A tryptophan lies at the end of an exposed strand of C-lysozyme inhibitor, where a binder can both pair with its backbone and rest against its ring.

The target's sequence: MKGKVIIAAMAFVSFSALADEGQSLSDFASAKSTSKSYSQLISKNKLPAWVKSGGTSTPSTEVTVAGKKYIALSGCKPHSCPEQNIAVLYSPDSGDIHGVFSDFNAEKNRETLTWLNLDPIDSDAIKNALFNRLYGN

The starting minibinder: SSLSKAEKEALIKIAKKEYKRQIKAAGGDKAAEIRLRRQLVRQIFLILLSDDNPNELTVDFDDL

Binder residues run from 1 to 64, so all higher numbers here belong to the target. The binder's second helix crosses that tryptophan, W115, along with F104, L113 and F131, while binder residues 55–61 run beside the target strand from W115 to N109. All structures and binding outcomes here are computed, and none is measured. Each design mutates the reference, the best design so far, which at first is the starting sequence.

## Design 1

Problem: What do R42L in the helix, V59R in the strand and F61D just beyond it do?

Solution: Predicted affinity falls sharply, and no reliable pose emerges. In the reference, R42 meets F131 and N132, V59 pairs with E111, and F61 covers F104 and N109–E111. Placing charges at two hydrophobic positions may be costly.

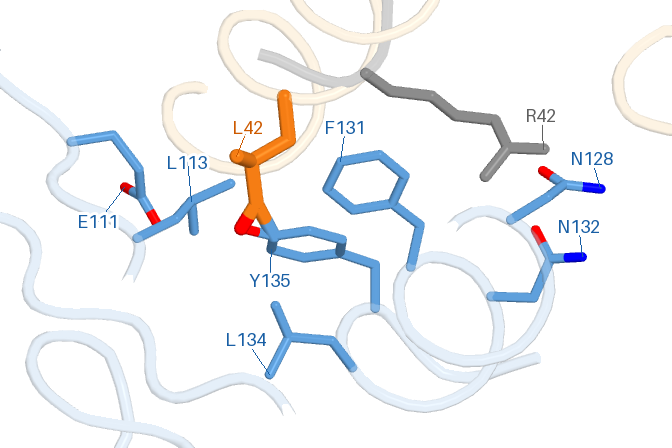
R42L near target F131 and N132, with the old side chain gray, the new one orange and target residues blue. Dashes in these pictures mark polar contacts in a single prediction; a bond that most other predictions lack is treated as absent in the text.

## Design 2

Problem: How do the helix mutations R38I and F45Y fare with N55Y in the loop?

Solution: They are predicted to be very harmful. Isoleucine cannot make R38's hydrogen bond to the C81 backbone, and Y45 loses N128. Y55 keeps its backbone pairing with W115 and reaches P120, but neighbouring N53 and P54 lose their hydrogen bonds to the target.

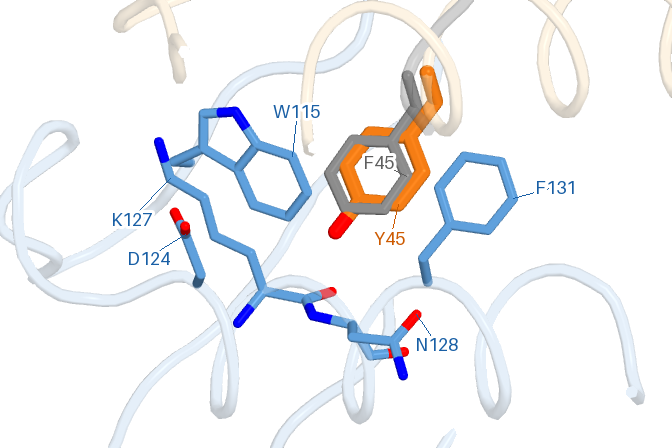
F45Y among target W115, K127, N128 and F131.

## Design 3

Problem: What follows from R37I and V41F in the helix and D60Y in the strand?

Solution: Predicted affinity falls steeply. The salt bridges from R37 to E111 and from D60 to R110 disappear. F41 lies toward F104 and N109, away from valine's partners L113 and F131, suggesting that the ring is too large for that space.

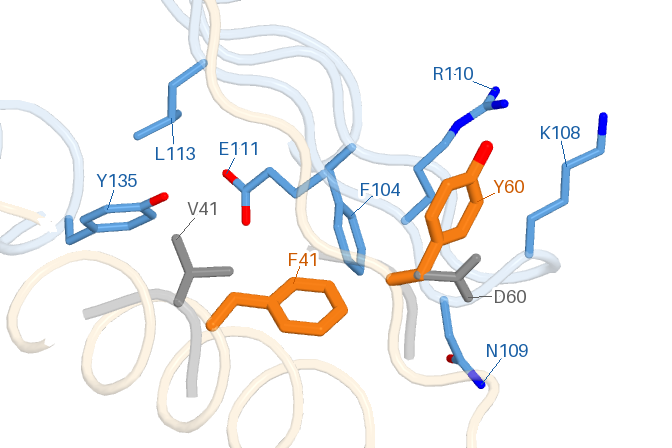
V41F and D60Y with target F104, R110 and L113.

## Design 4

Problem: What happens with R37L and L49I in the helix and N53E in the loop?

Solution: They are predicted to diminish binding greatly. The pose is uncertain, but leucine cannot replace R37's salt bridge to E111. The reference's contacts from L49 to D124 and from N53 to P120 and K127 are also at stake.

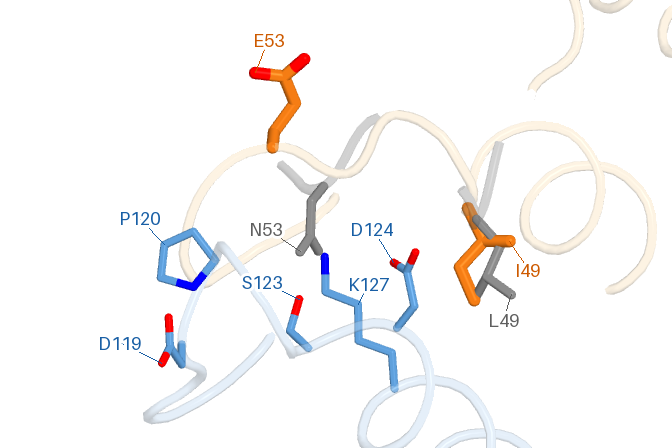
N53E and L49I, laid onto the earlier design's pose, near target P120, D124 and K127.

## Design 5

Problem: How does the site respond to V41R and L49H in the helix and L57V in the strand?

Solution: Predicted affinity falls far. R41 forms a salt bridge with E111 while R37 loses its own, so the arginines may compete. Valine's hydrophobic contacts with L113 and F131 go, and H49 leaves D124. V57 preserves backbone pairing with L113.

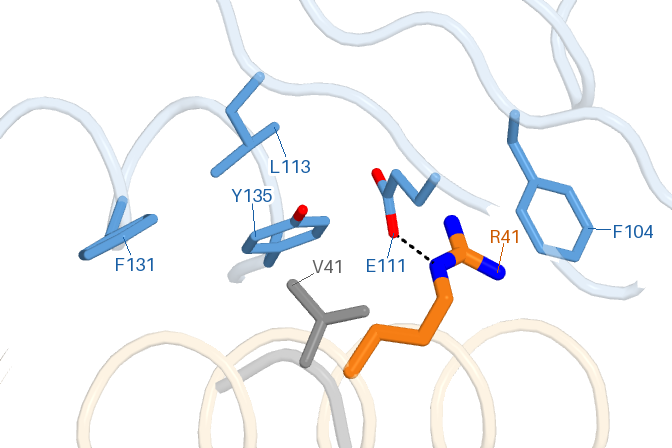
V41R beside target F104, E111 and L113.

## Design 6

Problem: What if two helix arginines change, through R37H and R42N?

Solution: The pair is predicted to be very harmful, and the binder cannot be placed reliably. The shorter side chains probably fail to reproduce R37's salt bridge to E111 and R42's contacts with F131 and N132.

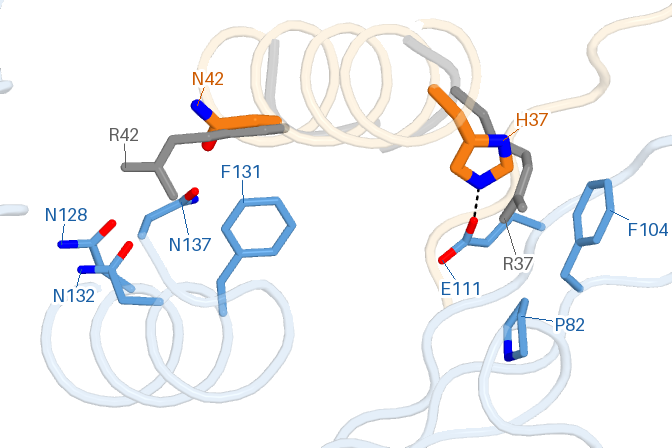
R37H and R42N with target E111, F131 and N132.

## Design 7

Problem: What comes of L49I at the helix's end and N55D in the loop?

Solution: Predicted affinity rises, and both mutations enter the reference. I49 stays against D124, and its backbone gains a hydrogen bond to K127 as P54 loses one. D55 keeps the backbone bond to W115. The helix end may sit better, though neither mutation is tested alone.

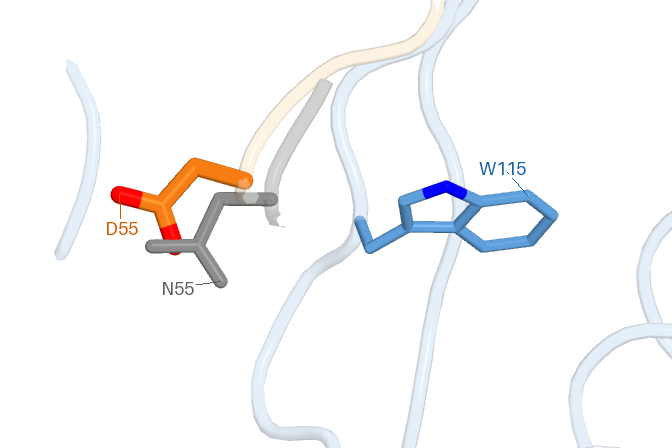
N55D beside target W115.

## Design 8

Problem: Do I49D and the loop mutation P54Y change anything?

Solution: They are predicted to be harmless but bring no gain, so the reference stays. D49 only grazes D124 and loses the K127 bond, while Y54, like proline, makes little contact. New hydrogen bonds from S50 to S123 and D124 may compensate.

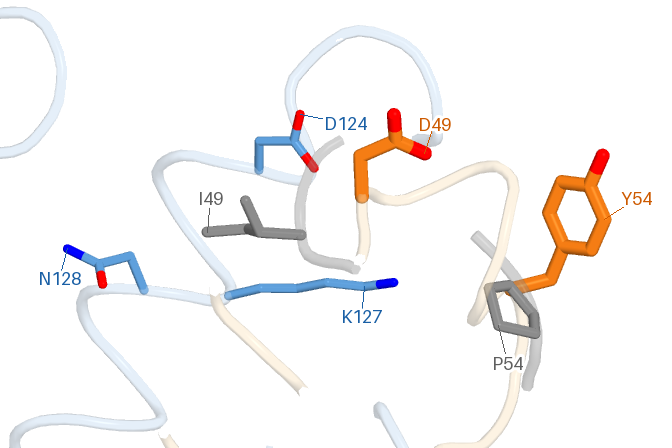
I49D and P54Y near target D124 and K127.

## Design 9

Problem: How do I34Y in the helix and E56Q in the strand compare with the reference?

Solution: Predicted affinity falls markedly. Y34 still meets P82, and Q56 adds a hydrogen bond to T114, but R38 loses its bond to C81. The bulkier tyrosine may disturb the fit against that target loop.

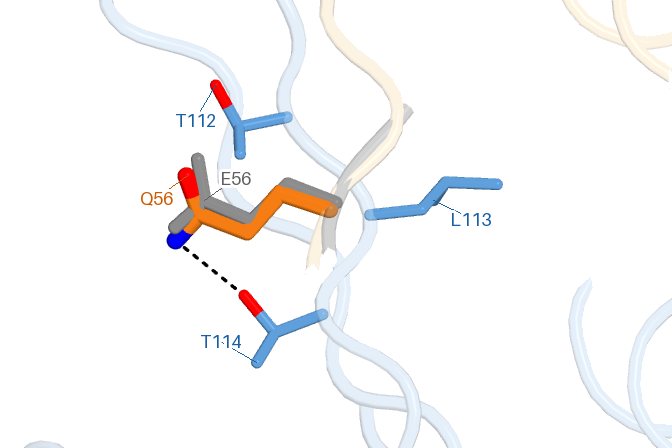
E56Q beside target T112 and T114.

## Design 10

Problem: What is the effect of F45V in the helix with L57H in the strand?

Solution: The pair is predicted to diminish binding. V45 keeps W115 and F131 and meets L113, but lacks the ring's reach to K127 and N128. H57 trades side-chain packing against L113 for contact and a hydrogen bond with W115. The hydrophobic centre probably fits less snugly.

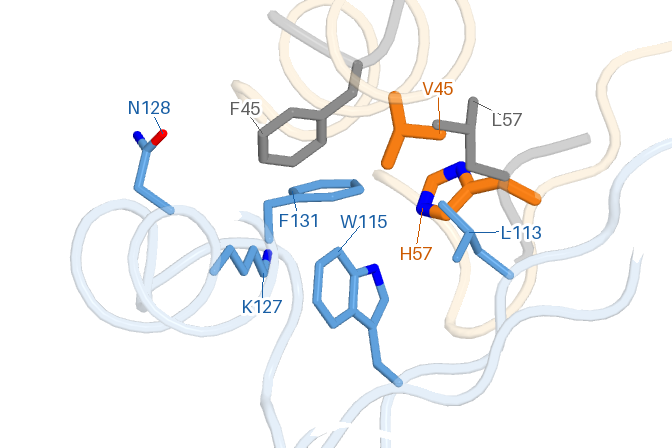
F45V and L57H around target L113, W115 and F131.

## Design 11

Problem: Where do R38D in the helix and L57F in the strand lead?

Solution: They lead to a large fall in predicted affinity. D38 loses the C81 bond and puts a negative charge near E111, a likely source of repulsion. F57 retains leucine's contacts with L113, although V41 loses touch with that residue.

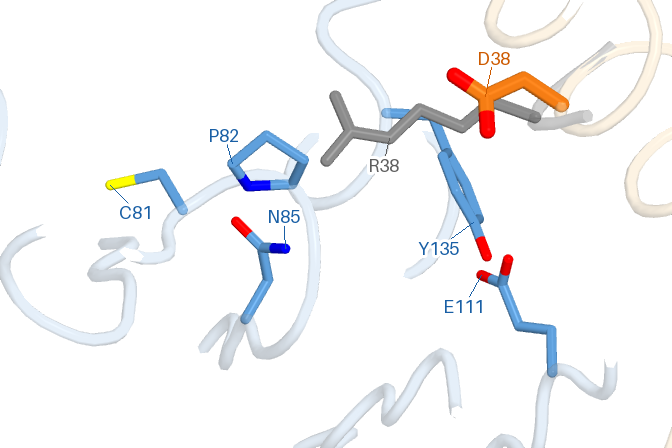
R38D near target C81, E111 and Y135.

## Design 12

Problem: What about R42E and L46Y in the helix, plus E56R in the strand?

Solution: The set is predicted to be harmful. Y46 gains a hydrogen bond to N128 and R56 one to T114. These apparently do not repay the bonds lost between position 42 and N132, R38 and C81, and I49 and K127.

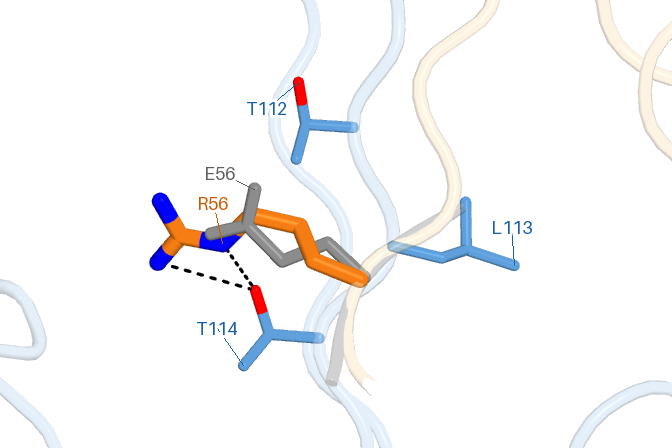
E56R beside target T112 and T114.

## Design 13

Problem: What results from N53G in the loop with E56Q and T58I in the strand?

Solution: They are predicted to boost binding, and all three join the reference. G53 gives up only a faint contact with K127. Q56 hydrogen-bonds to T114, I58 rests on R110 as threonine did, and S50 gains a bond to D124. Isoleucine may suit both the strand and R110's aliphatic stem. Credit cannot be divided, but E56Q's presence here points to I34Y as the likelier trouble in design 9.

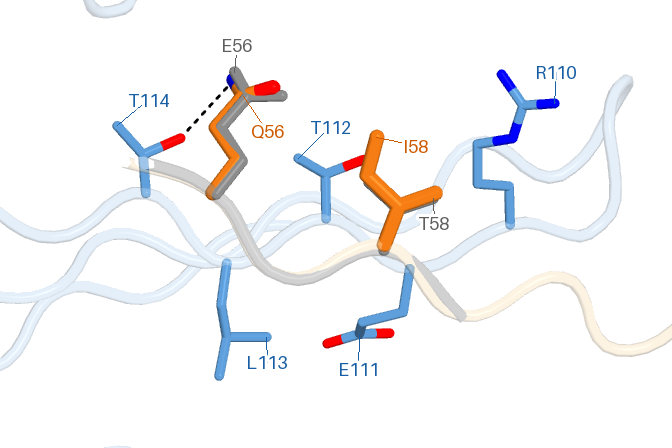
E56Q and T58I along target R110, T112 and T114.

## Design 14

Problem: How do R37Y, the reversion I49L and the strand mutation L57R fare?

Solution: Predicted affinity falls heavily, with no dependable pose. Tyrosine lacks R37's charge for E111, and arginine seems a poor substitute for leucine against L113. I49's contacts with D124 and K127 may change too.

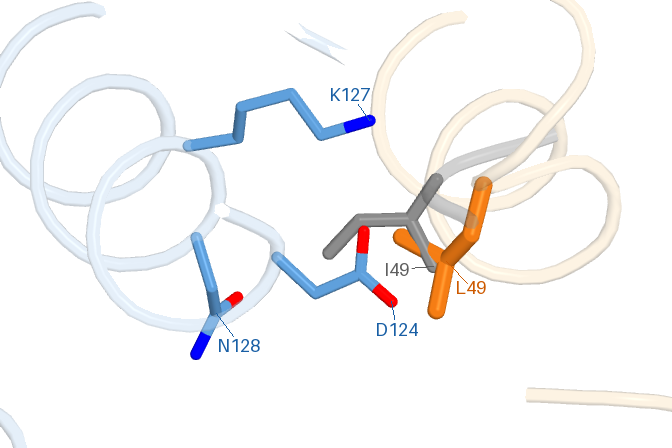
I49L near target D124 and K127.

## Design 15

Problem: What do L48Y in the helix and D60E and D62N near the binder's end do?

Solution: Predicted affinity holds about level, and the reference is kept. E60 preserves the salt bridge to R110 and N62 the hydrogen bond to N109, as befits conservative swaps. Y48 merely brushes K127, where leucine had no lasting contact.

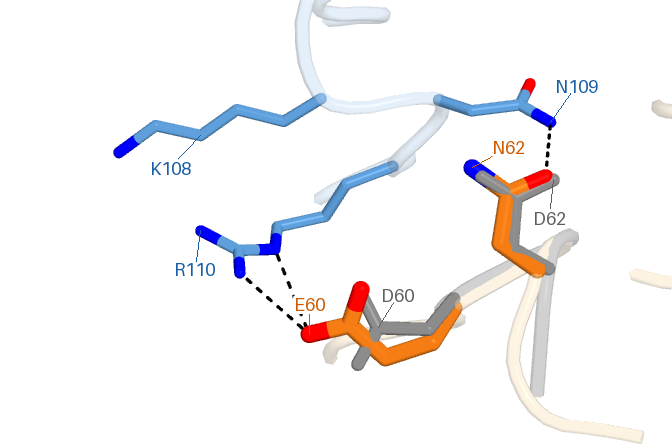
D60E and D62N beside target N109 and R110.

## Design 16

Problem: What happens when R37L and R42H in the helix accompany S50A just after it?

Solution: The combination is predicted to be very harmful. No trustworthy pose shows the new contacts, but each mutation replaces a polar partner: R37 for E111 and P82, R42 for N132, and S50 for D124.

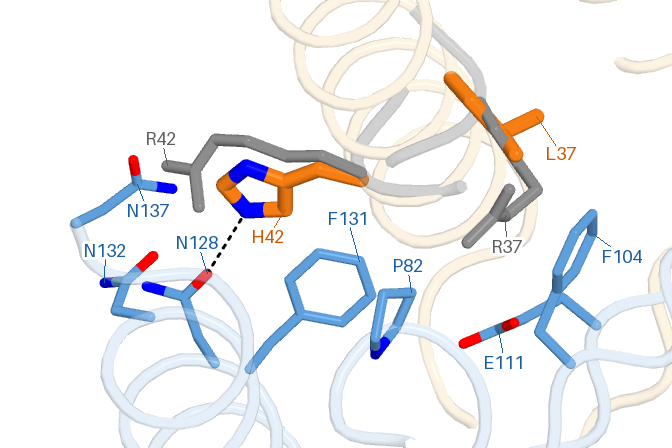
R42H and R37L with target P82, E111 and N132.

## Design 17

Problem: How does the design respond to R37M with S50K?

Solution: Predicted affinity falls sharply. Methionine is long but uncharged, and hardly reaches E111. K50 lies against D124 without serine's hydrogen bond, forming no salt bridge despite the opposite charges. R38 also loses its bond to C81.

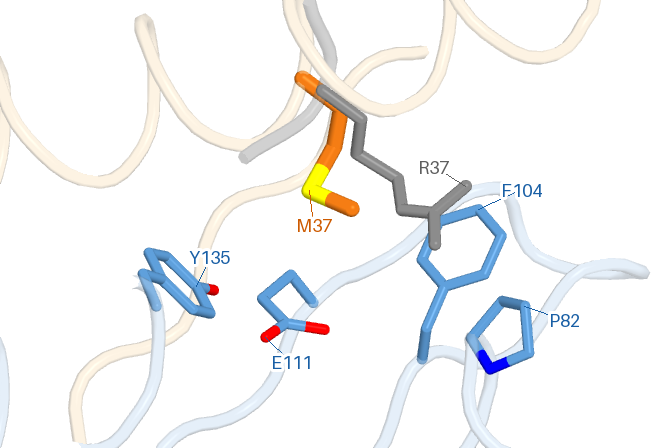
R37M near target P82, F104 and E111.

## Design 18

Problem: What follows from R42M in the helix with D60H and F61V around the strand's end?

Solution: They are predicted to diminish binding strongly. M42 keeps F131 but loses the N132 bond, and H60 touches R110 without a salt bridge. V61 holds N109 but no longer covers F104, R110 or E111. The packing that remains seems insufficient.

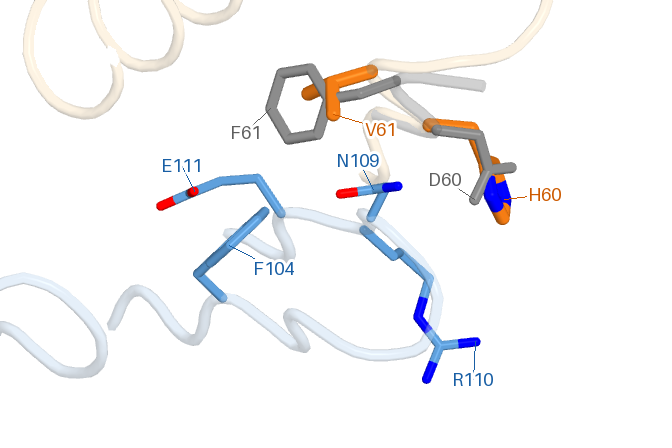
F61V and D60H with target F104, N109 and R110.

## Design 19

Problem: What do the strand mutations L57H and V59W bring?

Solution: Predicted affinity falls far, although both positions keep their backbone pairing. H57 again swaps packing against L113 for a bond to W115, W59 presses against E111 and L113, and S50 loses its D124 bond. Crowding is possible, but the contacts do not clearly explain so large a drop.

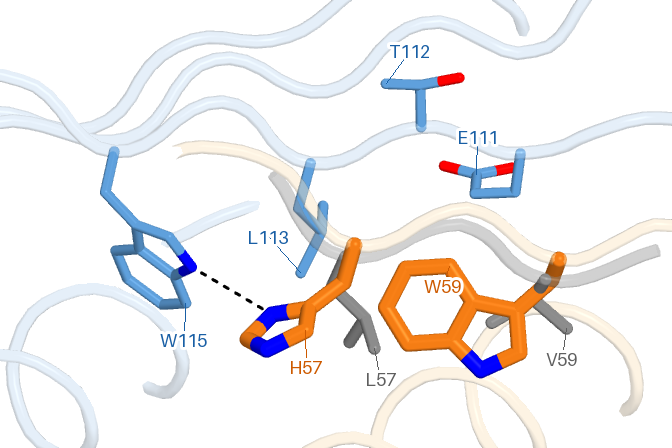
L57H and V59W along target E111, L113 and W115.

## What this target wants

The best design overall is design 13, which carries L49I, N53G, N55D, E56Q and T58I: SSLSKAEKEALIKIAKKEYKRQIKAAGGDKAAEIRLRRQLVRQIFLILISDDGPDQLIVDFDDL

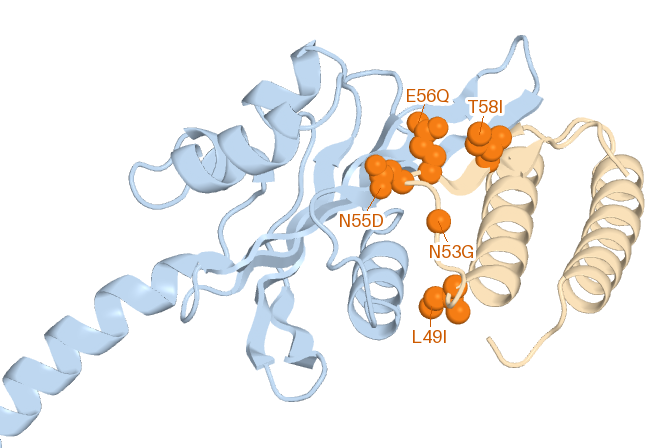
The final complex, with the target pale blue, the binder pale orange and side chains that differ from the start as orange spheres.

The predictions favor a binder helix with a hydrophobic centre: compact V41 against L113 and F131, and aromatic F45 against W115 and F131. Around it they favor long, positive side chains, with R37 reaching E111, R38 the C81 backbone and R42 N132. Every design that replaces one of these arginines has lower predicted affinity, though always alongside other mutations.

Along the target strand, the predictions favor continuous backbone pairing, leucine at binder position 57, a small hydrophobic residue at 59, an acid at 60 for R110, and a ring at 61 over F104. The modelled gains come from combined changes at the helix end, loop and early strand that leave these anchors intact.

They disfavor sets that add bulk at 34, 41 or 59, put charge into hydrophobic positions, shrink F45 or F61, or place an acid near the target's E111.